# Fitting a nanobody around a phenylalanine on RsfS

A phenylalanine sat on a loop of the bacterial ribosomal silencing factor RsfS, beside a sheet bearing both greasy and acidic side chains. This patch was the target for a nanobody, which a script mutated one variant at a time. All structures and binding outcomes here were predicted by computer, and none was measured.

The target sequence: MDTEQLLKTITSVIEDLKGLEVLSINVENKNAFADYMVLCHGTSSAHVKGISDKIGLTLKKEHLLPLGVEGYNEGQWVLMDYDAVIVHIFTESIRDAYQLEDLYKTTVNRDEPCEKSE

The starting nanobody: QVQLVESGGGLVQAGGSLRLSCAASGFIPIGTAMHWYRQAPGKEREWVAAIMSSSSRTHYADSVKGRFTISRDNAKNTVYLQMNSLKPEDTAVYYCNVGSILFSPPEYGYWGQGTQVTVSA

Here is the predicted structure of the unmutated complex.
């Protein structure tokens, strides 16, 4: 499954399960572990876990397992690492508290990264 | 907030080995990576290696691939940098960082105080 197909599959599952404020951020060539970050939130811990479960099940049918999953047991912030795409599923309160998309958007909104050669 | 303490630096002959440690205390957010950076005198700080907390996936700068290994002990909340086949150009202050899985160097992360590594010819 290529990156574009992976991204579309993940976002479709999130939308089908009524995940909220779905945001995909292209982080290619940003010295990142992935090509895309997908953010969304659920209305409850159970909703967050449900989105995570469905993503996992759907991709498993395509013979794709995550390289890692964090935060599932608490269900407040679940991270699913699919190599090219990393998925963040929050409760709304946790999403507001960490402002992770502001960090990614601030970095992406700059015309030039803060790096220097040599 | 997170506090990071590096250790294990020292003086070593070229071709030798050192193992750096970074002990973390406090809350480490989900979706972060532990990084090693280094800064030689008169140079900009440079990214060396990173390990994700989610999957223990690792990444290395080209200059250290095959010689350096980053690893993690989750029980001790500690990240290691095993440095083999050391060269004089590896001489630097090495910094541990907890930051985003984006961009090197991340301006929004937590930094340790650094540990000196000196490689003699």
């Amino acid at each position: 499954m290529d990156t574009e197909q992976l991204l579309k599959t993940i976002t479709s599952v999130i939308e089908d399960l009524k995940g909220l404020e779905v945001l995909s951020i292209n982080v290619e060539n940003k010295n990142a572990f992935a090509d895309y970050m997908v953010l969304c939130h659920g209305t409850s811990s159970a909703h967050v876990k449900g989105i995570s479960d469905k993503i996992g099940l759907t991709l498993k049918k395509e013979h794709l397992l995550p390289l890692g999953v964090e935060g599932y047991n608490e269900g407040q912030w679940v991270l699913m690492d699919y190599d090219a795409v990393i998925v963040h599923i929050f409760t709304e309160s946790i999403r507001d508290a960490y402002q992770l998309e502001d960090l990614y958007k601030t970095t992406v909104n700059r015309d030039e990264p803060c790096e220097k050669s040599e | 907030q997170v506090q990071l303490v590096e250790s294990g630096g020292g003086l070593v002959q070229a071709g030798g080995s050192l193992r750096l440690s970074c002990a973390a205390s406090g809350f480490i957010p989900i979706g972060t990576a532990m990084h090693w950076y280094r800064q030689a005198p008169g140079k900009e700080r440079e990214w060396v290696a990173a390990i994700m907390s989610s999957s223990s996936r690792t990444h290395y700068a080209d200059s250290v691939k095959g010689r350096f290994t980053i690893s993690r002990d989750n029980a001790k909340n500690t990240v290691y940098l095993q440095m083999n086949s050391l060269k004089p150009e590896d001489t630097a202050v090495y910094y541990c960082n907890v930051g985003s899985i984006l961009f090197s160097p991340p301006e929004y992360g937590y930094w340790g105080q650094g540990t000196q590594v000196t490689v003699s010819a």

Numbering runs sequentially along each chain, without an antibody scheme. In the starting model, the nanobody's A33, A50, M52, H59 and I101 surrounded that phenylalanine, target F33. Its CDR2 loop faced the target's acidic E70, D81 and D83, while CDR3 reached target M37 and I86. Each variant was compared with the parent sequence, meaning the best design up to that point.

## 1. Y108->G

Nanobody Y108, in CDR3, rested against target L103. Removing its side chain left predicted binding about the same. The glycine made no lasting contact, and CDR3 also lost its hold on target I86 and T107, along with the contact from L102 to target M37. The ring seemed dispensable in this setting, but the mutation was not kept.

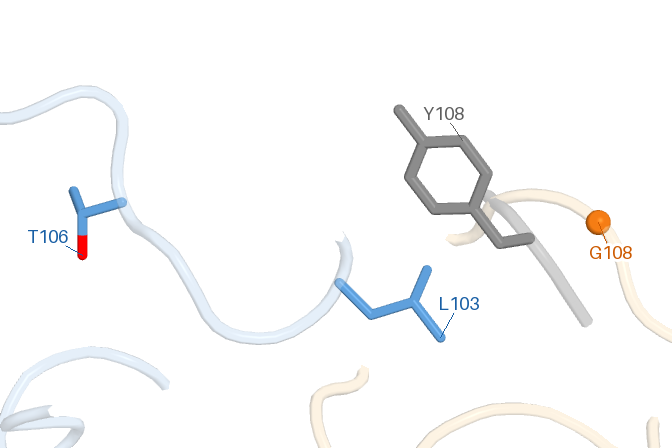
Y108->G near target L103 and T106, with the old side chain in gray, the new one in orange and target residues in blue. Here and below, any dashes link polar atoms that lie close in one sampled model; the discussion ignores those that don't recur across predictions.

## 2. I51->A/S53->D/S55->D

In CDR2, I51 only grazed target F33, while S53 and S55 hydrogen-bonded to target E70 and D81, respectively. The modelled interaction got weaker, and the variant could not be placed reliably on the target. Aspartates facing acidic partners would be expected to repel them, although I51->A may also have contributed.

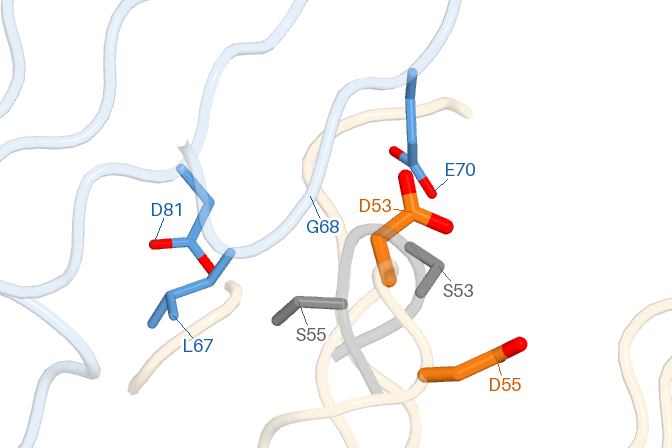
S53->D and S55->D laid onto the parent's pose, with target L67, G68, E70 and D81.

## 3. I30->V/A50->M/F103->Y

These mutations spanned all three binding loops. Nanobody I30 lay against target E70 and W77, A50 against target F33, and F103 against target K30 and T107. Together they brought a predicted loss, with no trustworthy binding geometry. A methionine might have crowded target F33, but the three effects could not be separated.

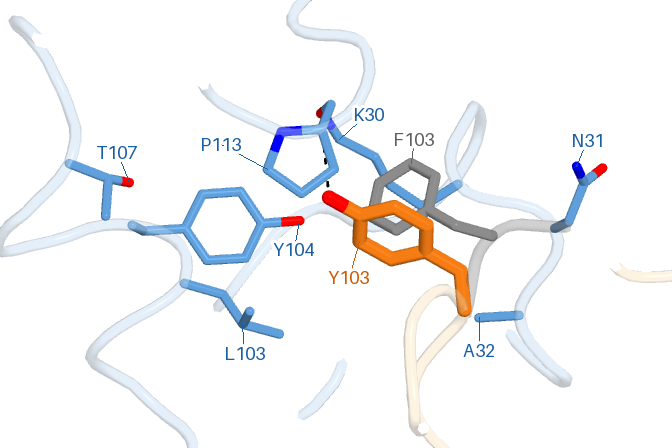
F103->Y among target K30, N31, A32, L103, Y104, T107 and P113.

## 4. M52->L

M52 was one of the CDR2 side chains around target F33. Leucine in its place was predicted to strengthen binding. It kept that contact, while nanobody S54 gained a hydrogen bond to target D81 and R57 settled against target D83. The shorter, branched side chain may have let the loop sit more snugly by the acidic patch. This variant became the parent sequence.

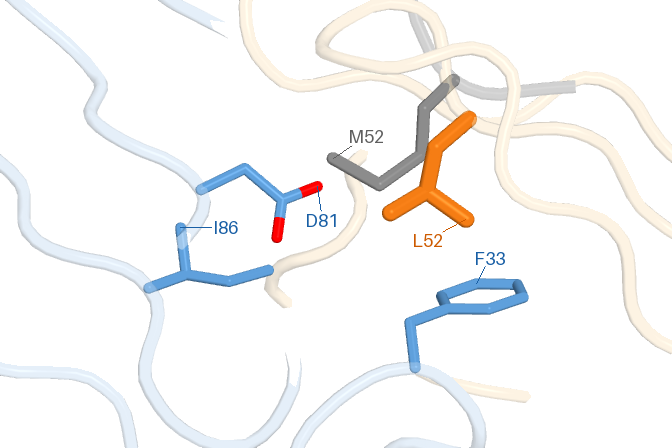
M52->L with target F33, D81 and I86.

## 5. T32->S/S54->A/S104->L

Nanobody T32, in CDR1, had no consistent partner. S54 touched target E70 and hydrogen-bonded to target D81, and S104, in CDR3, just brushed target K30. The predicted effect was positive.

The nanobody moved on the target, bringing R57 against target F33 and taking H35 away from it. A54 still touched target E70 but gave up the hydrogen bond, and neither S32 nor L104 made a stable contact. The benefit may have come from the overall repositioning, and no single mutation could be credited. All three were carried forward.

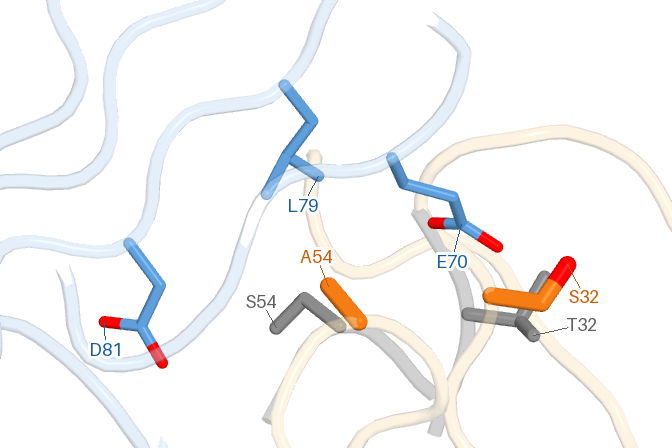
S54->A and T32->S with target E70, L79 and D81.

## 6. S53->T

By now, S53 in CDR2 was only in marginal contact with target E70. Threonine made no real difference to predicted binding, even though it formed a hydrogen bond to that glutamate. Such a bond may do little more than replace one to water. The parent sequence kept its serine.

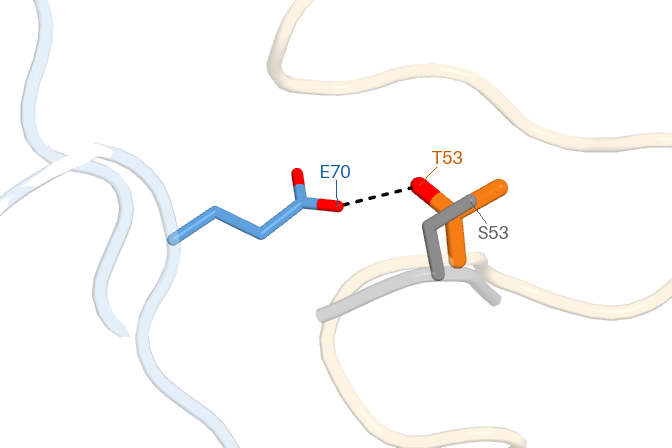
S53->T beside target E70.

## 7. L52->M

This variant restored the original methionine where nanobody L52 leaned on target F33. The reversal was predicted to diminish binding. Methionine reached further, touching target L79, D81 and I86 as well as F33, but nanobody I101 lost contact with target H88. Leucine had now been favored in two backgrounds, suggesting that a compact fit mattered more here than reach.

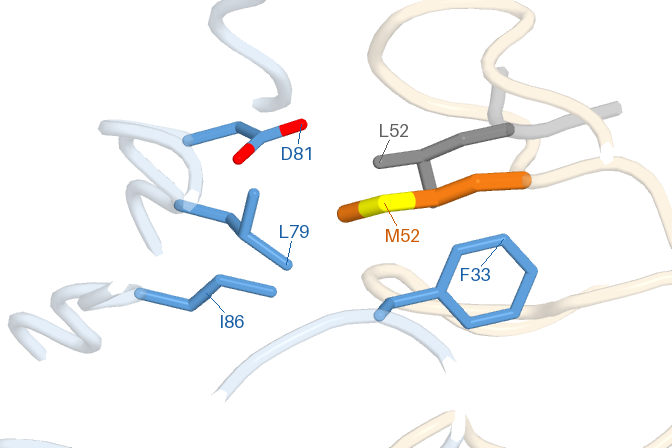
L52->M with target F33, L79, D81 and I86.

## 8. P29->E

P29, in CDR1, had no persistent contact with the target in the parent sequence. With glutamate there, the modelled interaction got weaker. The new side chain only skimmed target Y98, so contacts did not explain the result. Proline's rigid backbone may have helped to shape the loop.

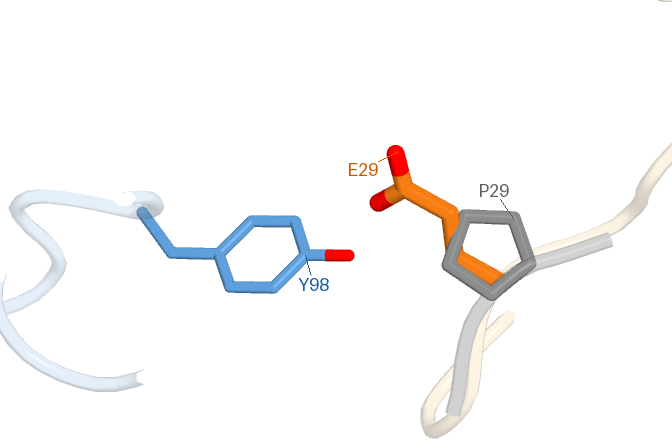
P29->E near target Y98.

## 9. S55->Y/R57->Y/I101->S

Nanobody S55 touched target L67 and hydrogen-bonded to target D81. R57 formed salt bridges with target D81 and D83, hydrogen-bonded to the backbone of target F33 and D83, and lay along F33 and L67. I101 nestled among target M37, I86 and H88, with its backbone bonded to target N31.

The result was a large predicted loss, and no dependable pose emerged. The variant had removed a positive charge, added bulk to CDR2 and stripped a hydrophobic side chain from CDR3, any of which could have been costly.

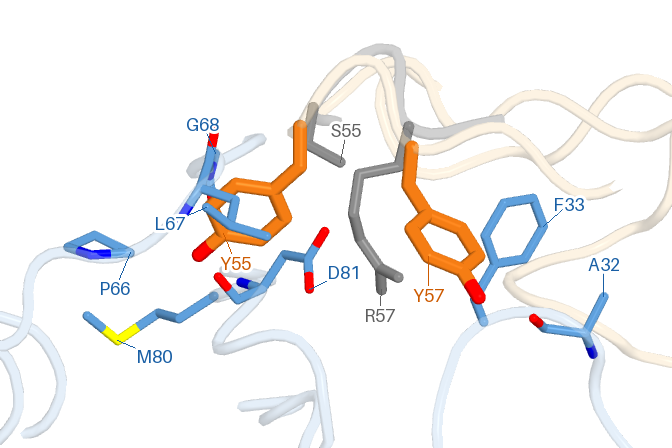
R57->Y and S55->Y laid onto the parent's pose, with target A32, F33, P66, L67, G68, M80 and D81.

## 10. L52->I/I101->M/L102->N

Nanobody L52 touched target F33, I101 sat among target M37, I86 and H88, and L102 met target M37, W77, H88 and L100. Changing all three was predicted to weaken binding sharply.

The nanobody took up a different position. I52 still met target F33, but M101 kept only target I86 and the backbone bond to N31. N102 touched target M37 and Y104, having left W77, H88 and L100. A polar amide probably suited this greasy surface poorly, though it was not tested alone.

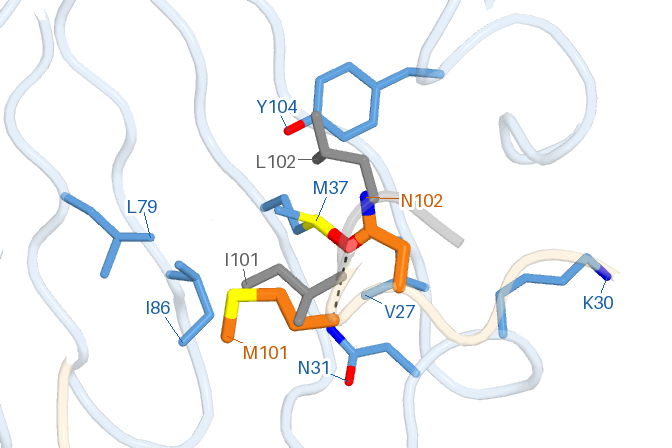
L102->N and I101->M, with the old binder laid onto the new pose, among target V27, K30, N31, M37, L79, I86 and Y104.

## 11. R57->N

This time the CDR2 arginine, which bridged target D81 and D83 and lay along target F33 and L67, was changed by itself. The modelled interaction got much weaker. The nanobody shifted, and asparagine managed only a hydrogen bond to target D81. Short and neutral, it could offer no salt bridge, which suggested that arginine's charge and reach helped to anchor the loop.

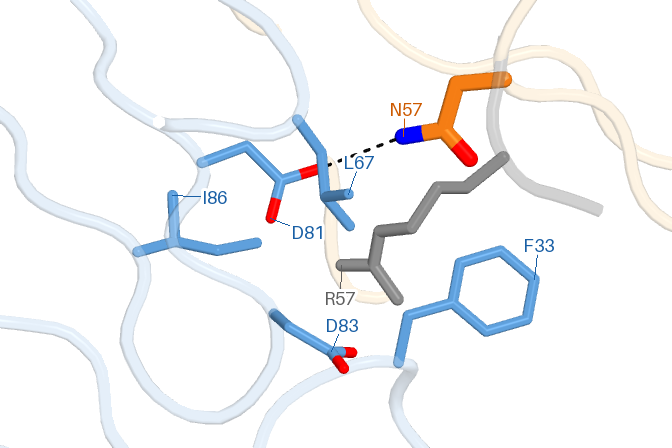
R57->N with target F33, L67, D81, D83 and I86.

## 12. A54->Q

The small CDR2 residue A54 sat against target E70. Glutamine produced a steep predicted loss and left the binding geometry unresolved. Serine and alanine had both been accommodated here, so the likely problem was too little room for a long side chain.

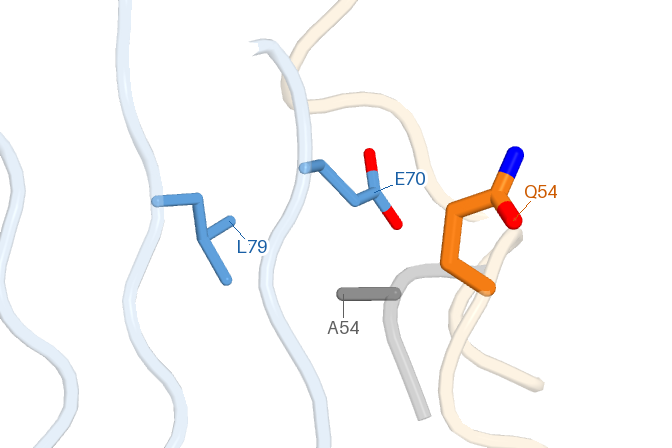
A54->Q with target E70 and L79.

## 13. G31->Y

G31, in CDR1, hydrogen-bonded to target E70 through its backbone. The predicted effect of tyrosine was strongly negative, and no convincing complex was found. With the backbone this close to the target, a large ring probably had nowhere to go.

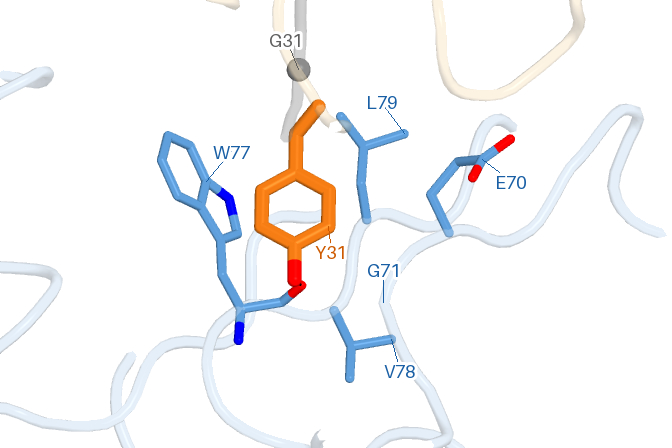
G31->Y with target E70, G71, W77, V78 and L79.

## 14. G109->D

G109, near the end of CDR3, had no regular contact with the target. Aspartate there was predicted to boost binding. It made no lasting contact either, but nanobody L102 now reached target L39, and L104 reached target W77. The effect was probably indirect, perhaps because replacing a flexible glycine steadied the loop. D109 joined the parent sequence.

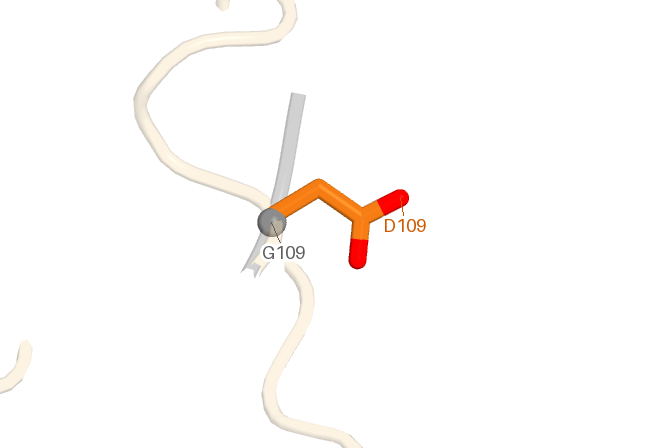
G109->D, with no target residue close enough to be drawn.

## 15. F27->Y

Nanobody F27, in CDR1, lightly brushed target Y98. Predicted binding was essentially unchanged with tyrosine, which made the same faint contact. The added hydroxyl apparently found nothing useful to do at this edge of the interface, and it was not retained.

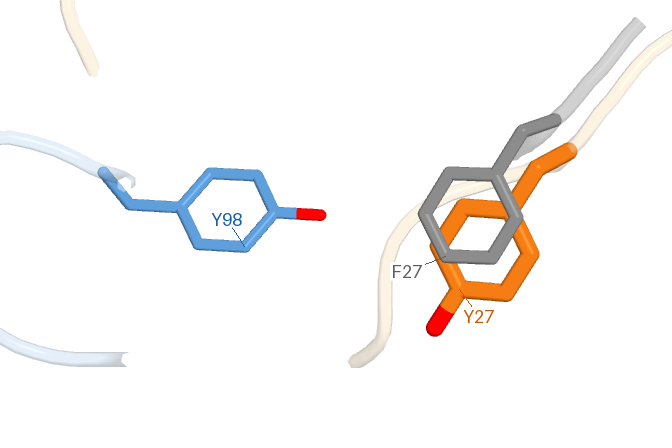
F27->Y near target Y98.

## 16. P106->A

P106, in CDR3, was not consistently touching the target. The predicted effect of alanine was neutral. It also stayed clear of the target, while nanobody F103 lost contact with target V27, and L104 with target W77. Those contacts seemed to count for little in this variant, and the parent sequence stood.

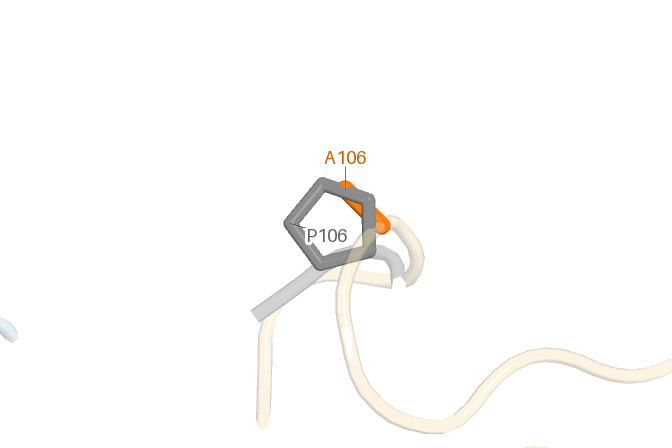
P106->A, with no target residue near enough to appear.

## 17. G31->A/R57->K/L102->F

Nanobody G31 made its backbone bond to target E70, R57 paired with target D81 and D83 and touched F33 and L67, and L102 lay among target M37, L39, W77 and H88. Together, the mutations were predicted to diminish binding greatly.

Much of the interface survived. A31 kept the backbone bond and touched target W77, K57 kept the salt bridges but lost target L67, and F102 traded target L39 for L103. Elsewhere, nanobody S53 and A54 gained hydrogen bonds to target E70, and I101 exchanged target H88 for F33. Nanobody I30 slipped off target L79, and Y108 off target Y98. These contacts did not readily explain so large a loss, and no one mutation could be blamed.

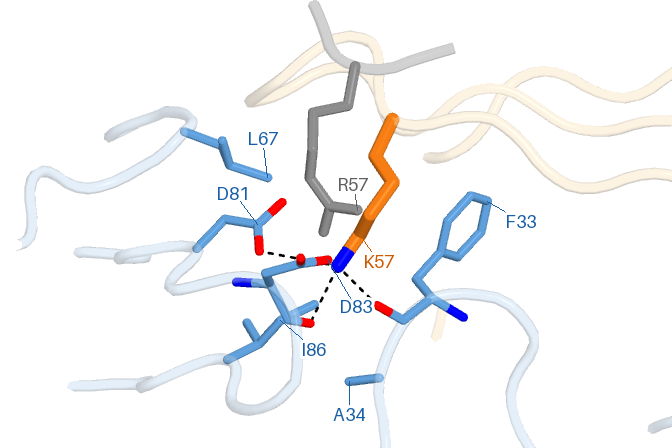
R57->K with target F33, A34, L67, D81, D83 and I86.

## The best design and what RsfS asks of a binder

The best design was variant 14, carrying T32->S/M52->L/S54->A/S104->L/G109->D. It was predicted to bind far better than the starting nanobody, with moderate confidence in the modelled interface.

Its sequence: QVQLVESGGGLVQAGGSLRLSCAASGFIPIGSAMHWYRQAPGKEREWVAAILSASSRTHYADSVKGRFTISRDNAKNTVYLQMNSLKPEDTAVYYCNVGSILFLPPEYDYWGQGTQVTVSA

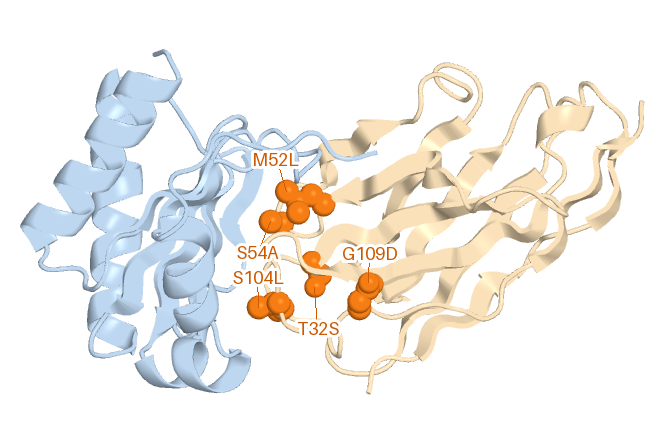
The final complex, with the target in pale blue, the binder in pale orange and side chains that differ from the start as orange spheres.

The predictions favored a compact hydrophobic surround for target F33, supplied by nanobody A33, A50 and L52, with leucine preferred over methionine at 52. Beside it, they favored arginine at nanobody position 57, pairing with target D81 and D83, supported by a hydrogen bond from S55 to D81. Near target E70, small residues did best: glycine at nanobody position 31 and alanine at 54.

Hydrophobic side chains carried the rest of the modelled interface. Nanobody I101 and L102 covered target M37, L39, W77, I86 and H88, while I30 and L104 also met target W77. Nanobody P29 and D109 were favored too, possibly for their effect on loop shape.

The predictions argued most directly against bulky residues at nanobody positions 31 and 54, a short neutral residue at 57, and glutamate at 29. Less certainly, because these came in combinations, they also disfavored acidic residues at 53 and 55 and polar ones at 101 and 102.